# A nanobody against a cupin type-2 domain-containing protein

The target was a cupin type-2 domain-containing protein from Bacteroidota: MEQNFWLFGTELKILADEQDTEGRYDLIEGTLASRVETPVHLHSKYSEKIYVLEGEFTVFTPNSAVKASMGMSVFIPANTPHVVSAGENEINRALTIASPSGFAKLIREVGTPSMSGNRPVESIDTMDRFLKLSETIGDILLSPPGGRP

The starting nanobody, numbered sequentially along its chain: QVQLVESGGGLVQPGGSLRLSCAASGSNFSENIMGWYRQAPGKQRELVAHISGRDTKIYADSVKGRFTISRDNAKNTVYLQMNSLKPEDTAVYYCNELKPSSWFPRRIGDDEYDSWGQGTQVTVSS

Structure prediction before any mutation:
Amino acid sequence: MEQNFWLFGTELKILADEQDTEGRYDLIEGTLASRVETPVHLHSKYSEKIYVLEGEFTVFTPNSAVKASMGMSVFIPANTPHVVSAGENEINRALTIASPSGFAKLIREVGTPSMSGNRPVESIDTMDRFLKLSETIGDILLSPPGGRP
Amino acid sequence: QVQLVESGGGLVQPGGSLRLSCAASGSNFSENIMGWYRQAPGKQRELVAHISGRDTKIYADSVKGRFTISRDNAKNTVYLQMNSLKPEDTAVYYCNELKPSSWFPRRIGDDEYDSWGQGTQVTVSS
């Protein structure tokens, strides 16, 4: 059972998924390089708790910006537009608890299984697979990176 | 250099219809994700619809069932058919074109492809 994936240039590790938790949550470890940030997006069907393992992240939501470093956490309710922006460190790493389960399914269906250090070239097909799943998973892109909720 | 030109806006009664067009030039249009966004005065710009190069379509909940996005790759044009218009749809509508990779998490300031049109006004009379 593959645990490590590349999704949209991001390295993600599935530590627990629907099978482990009976659908209650997914536990995902994610890594972002210096100053990488996500598009503005939301999750209509699950909340996120982000717990920082290394480096720093800033989570932007409407009318809020919360900076979190190692040992700190940020909660993002379902249906909340947000951006996760990595700080200046070369490696920024966090655990994400997605509750209920759904995020791990997206990673498995859209992501590319990885050997350590292999980063695939992202394609239109990767984005197209994501968009086809987004209605079911409830993950919606609202604007490209550089935007704010 | 990509240039986007929106057209088709105007004044319409509630329940009416409009069709917006956005012509793109100087781009790899057939591979790119085309989107429509809107912004009412004093409000944030919000997504209306996307369409991928593979014709996969995503709509904001507020417009599902009423709006249809489509594309014509031979004419490098994206369309938004807006039916059953409501006063809440009043906004400036913007077209956007981005490579699929520009939607992925990325370092800000690297390879920026933020191409927007000038917008077209849609007003639904009360």

All structures and outcomes here were computed predictions, and real binding may differ.

## CDR3 and the target's loops

We began with P100N/P105I in the binder's CDR3, where P100 rested on the target's I124, and P105 on its F8, T38 and P39. This variant showed reduced predicted binding. No reliable pose emerged, so neither swap could be singled out. The starting design remained our template, the best design so far.

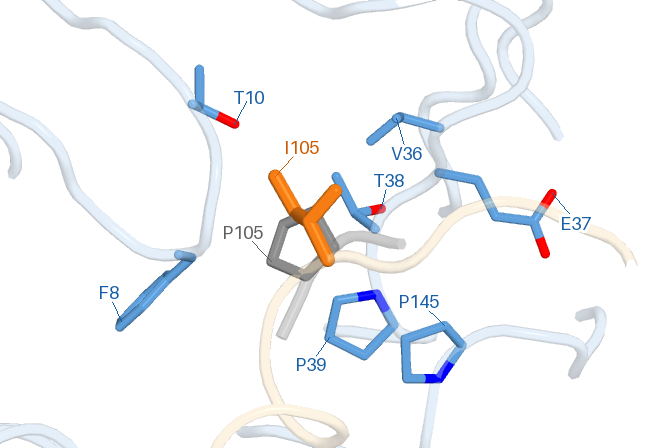
P105I near target F8, T38 and P39, with the old side chain gray, the new one orange and target residues blue. Dashes in these pictures mark polar contacts in a single prediction; the text follows the consensus of the predictions, so the two can differ.

Next came G53S/P105F, replacing the same proline and a CDR2 glycine that grazed target I124. Relative to the template, the pair was likely detrimental to binding. Again the pose was too uncertain to offer an explanation.

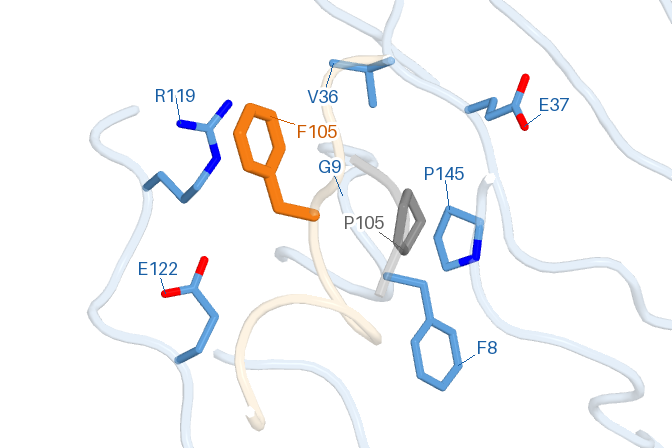
P105F near target F8, V36 and E37.

F104Y added a hydroxyl to a CDR3 ring lying against target F8, E122 and M127. For predicted binding, the swap was beneficial, and it became the template. Tyrosine kept those neighbors and hydrogen-bonded to the target's S123 backbone, although binder I33 left M127. The hydroxyl probably added a polar anchor while preserving the ring's fit.

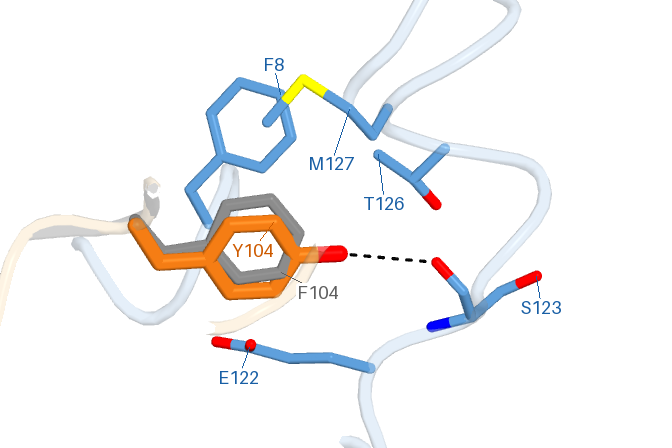
F104Y with target F8, E122, S123 and M127.

P105L/I108V changed the proline on target F8, T38 and P39, along with a CDR3 isoleucine that touched target E37 and P145 and bonded to R35 backbone to backbone. Introducing the pair lowered predicted binding. Leucine settled on V36 and E37 instead, valine only brushed R35, and binder W103 lost target L142 and S143. Despite gains elsewhere, the loop seemed less well seated.

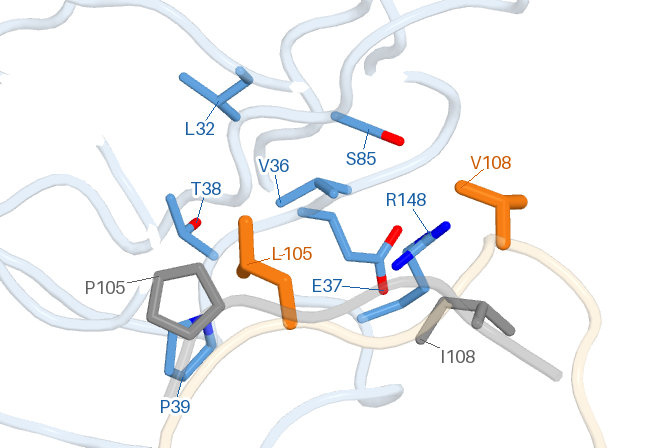
P105L/I108V near target V36, E37, T38 and P39.

## CDR2 and the target's helix

R54S removed a CDR2 arginine that formed a salt bridge with D125 and leaned on D128, both in the target's helix. Modelled binding afterward remained comparable, and the template stayed. Serine hydrogen-bonded to D128, perhaps making up for the lost bridge.

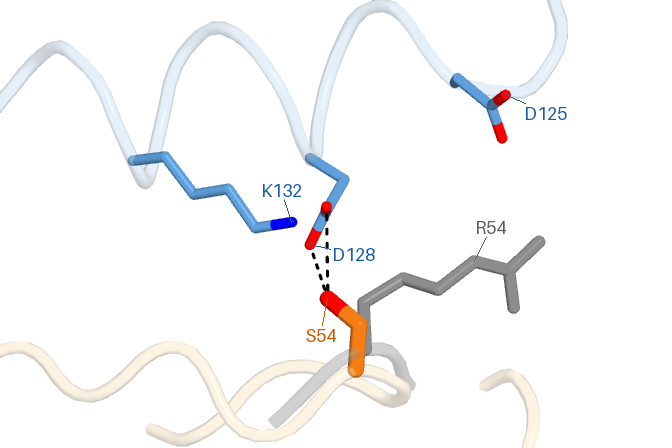
R54S with target D125, D128 and K132.

R54K put a different positive residue in place of that bridging arginine. The takeaway here was that predicted binding held steady, leaving the template unchanged. Lysine kept both aspartate contacts, while binder Y104 lost target E122. This acidic patch apparently accepted either a positive charge or a small hydrogen-bond donor.

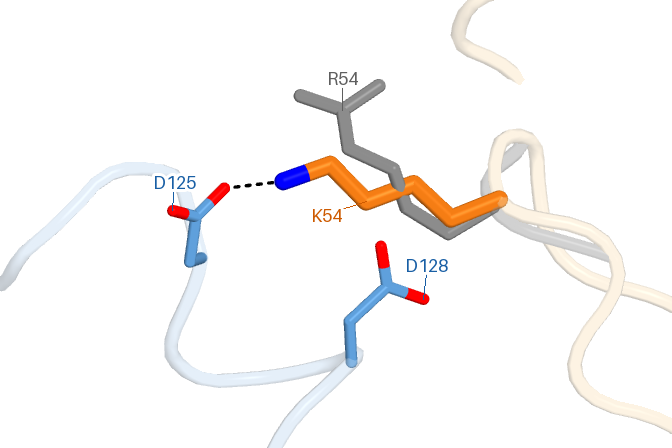
R54K with target D125 and D128.

## Along CDR3

W103K replaced the tryptophan spread across target L141, L142, S143 and P144. The variant showed essentially unchanged predicted binding and was not adopted. Lysine found no lasting partner, and the pose shifted: binder Y104 left F8, E122 and M127, while binder I33 reached M127 and L131 and binder Y37 reached L142. The rearrangement may have compensated for the missing ring.

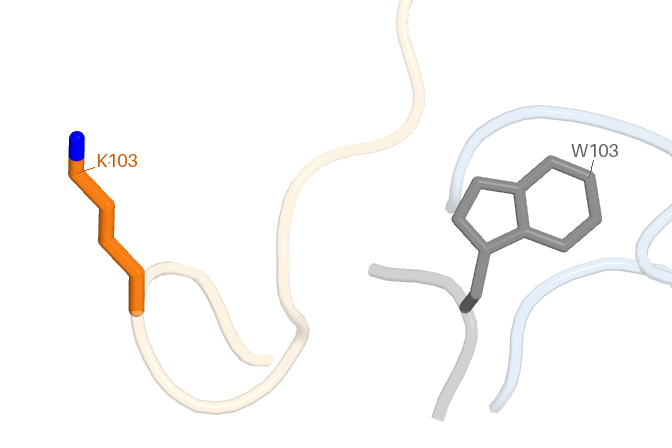
W103K, with the old binder laid onto the new pose and no target residue close enough to draw.

In L98I/P100S, the original leucine touched target P144, and the proline touched I124 and M127. The pair was likely very detrimental to binding compared with the template. Isoleucine kept P144, but serine retained only M127, and new contacts elsewhere did not rescue the design. Losing proline's rigidity might have loosened the loop, though neither swap was tested alone.

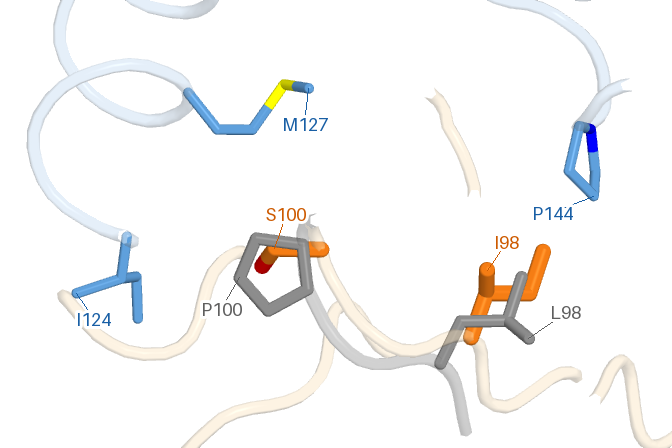
L98I/P100S with target I124, M127 and P144.

S102A/P105Y changed a serine that skimmed target P144 and P145, plus the proline on F8, T38 and P39. For modelled binding, this combination was harmful. Tyrosine lay against V36 and R119 instead, and binder R106 lost its backbone hydrogen bond to target E37. Every variant replacing P105 had now fared worse, suggesting that proline shaped the loop, although each carried a second swap.

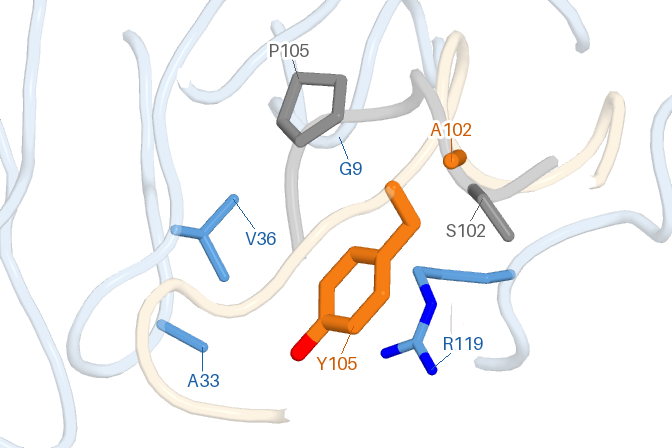
S102A/P105Y near target V36 and R119, with the old binder laid onto the new pose.

## The edges of the interface

I58V shortened a CDR2 residue that only grazed target L131, S134 and I140. Introducing it left predicted binding intact, and we kept the template. Valine brushed L131, I140 and L141, so such loose contact probably made one carbon unimportant.

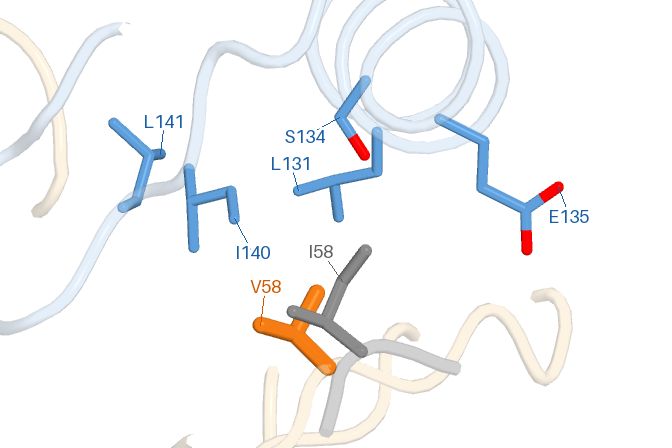
I58V with target L131, S134, I140 and L141.

I108T placed a polar residue where CDR3 touched target E37 and P145 and bonded to R35's backbone. Computed binding after this swap remained comparable, so it was not kept. Threonine made only glancing contact with R35 and E37, and binder Y104 lost target E122. The isoleucine's contacts seemed to contribute little.

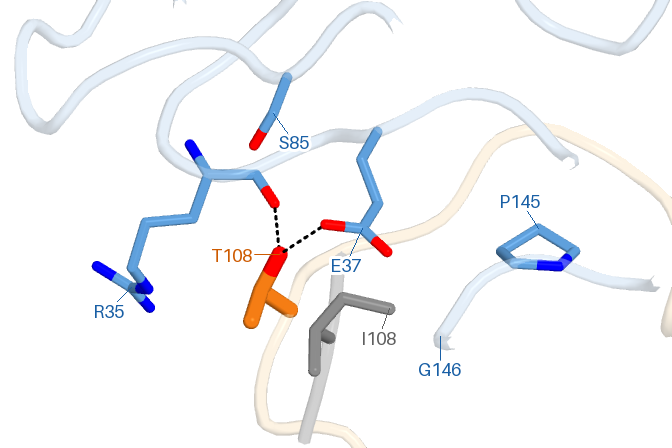
I108T with target R35, E37 and P145.

## Around the target's M127 and E122

S52L replaced a CDR2 serine that hydrogen-bonded to target D128. The takeaway was that predicted binding improved, giving us a new template. Leucine nestled against the target's M127, L131 and L141, and burying this hydrophobic patch probably outweighed the lost bond. Binder R54's backbone now bonded to D128, and binder D55 formed a salt bridge with target K132, despite approaching the like-charged D128. Meanwhile, binder T56 left K132 and binder L98 left P144.

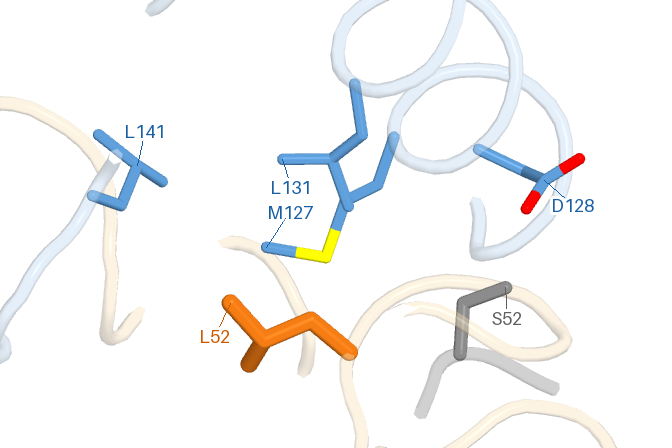
S52L with target M127, D128, L131 and L141.

L98A/K99R changed two CDR3 residues, neither of which now touched the target consistently. This variant showed improved predicted binding and became the template. Alanine still had no steady partner, while arginine lay against target E122. That acidic neighbor plausibly suited arginine, but no salt bridge was seen, and the credit belonged to the pair.

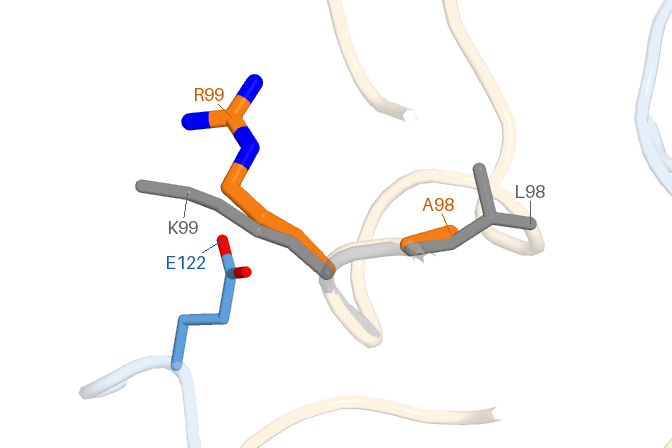
L98A/K99R with target E122.

W103V shrank the CDR3 tryptophan, which now covered target M127 and L141 through P144. Relative to the template, it was likely very detrimental to binding. Valine reached only M127, and the binder's R99, P100 and I108 lost E122, M127 and G146, respectively. Valine was presumably too small to span the surface and, unlike lysine in the earlier template, brought no compensating rearrangement.

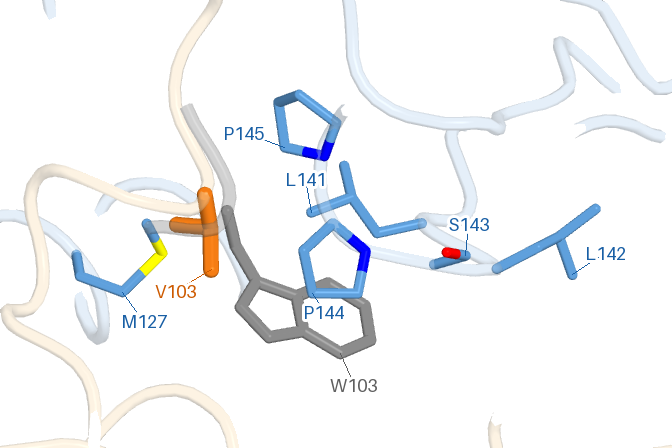
W103V with target M127 and L141 through P144.

R107K altered a CDR3 arginine that hydrogen-bonded to the target's S34 backbone and rested against the like-charged R35. For predicted binding, it was inconsequential, and the template stayed. Lysine remained beside R35 without the S34 bond, while binder R99 left E122 and binder P100 left I124. None of the lost contacts appeared essential.

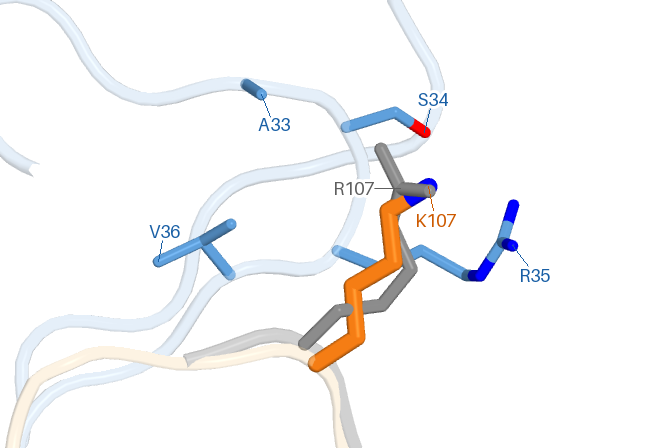
R107K with target S34 and R35.

## What the target wanted

The best design carried S52L/L98A/K99R/F104Y and was predicted to bind far better than the start, in a confidently modelled pose: QVQLVESGGGLVQPGGSLRLSCAASGSNFSENIMGWYRQAPGKQRELVAHILGRDTKIYADSVKGRFTISRDNAKNTVYLQMNSLKPEDTAVYYCNEARPSSWYPRRIGDDEYDSWGQGTQVTVSS

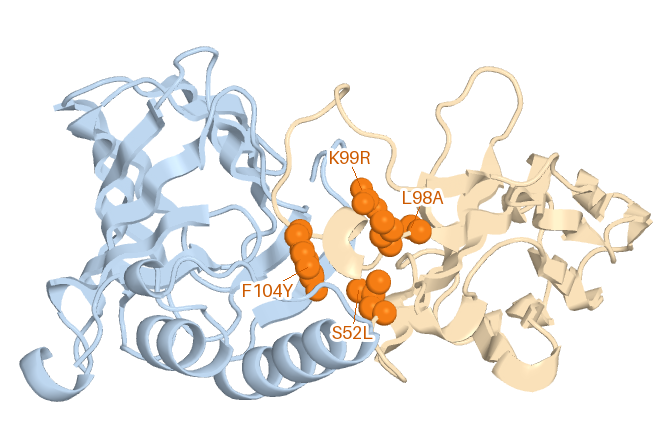
The final complex, with the target pale blue, the binder pale orange and side chains that differ from the start as orange spheres.

The predictions favored hydrophobic coverage of the target's M127, L131 and L141, with leucine at binder position 52. They also favored a broad ring at 103 across L141 through P144, and tyrosine at 104 against F8 and M127, although its S123 hydrogen bond was absent from the final model. Alanine at 98 and arginine at 99, beside target E122, were favored together.

Around that core, the binder's R54 and D55 paired with target D125 and K132, and its R106 held E37 backbone to backbone. Position 54 tolerated serine or lysine, and 58, 107 and 108 each accepted a modest swap without predicted gain. The predictions argued against a small side chain like valine at 103 and, on the evidence of paired swaps only, against replacing the prolines at 100 and 105.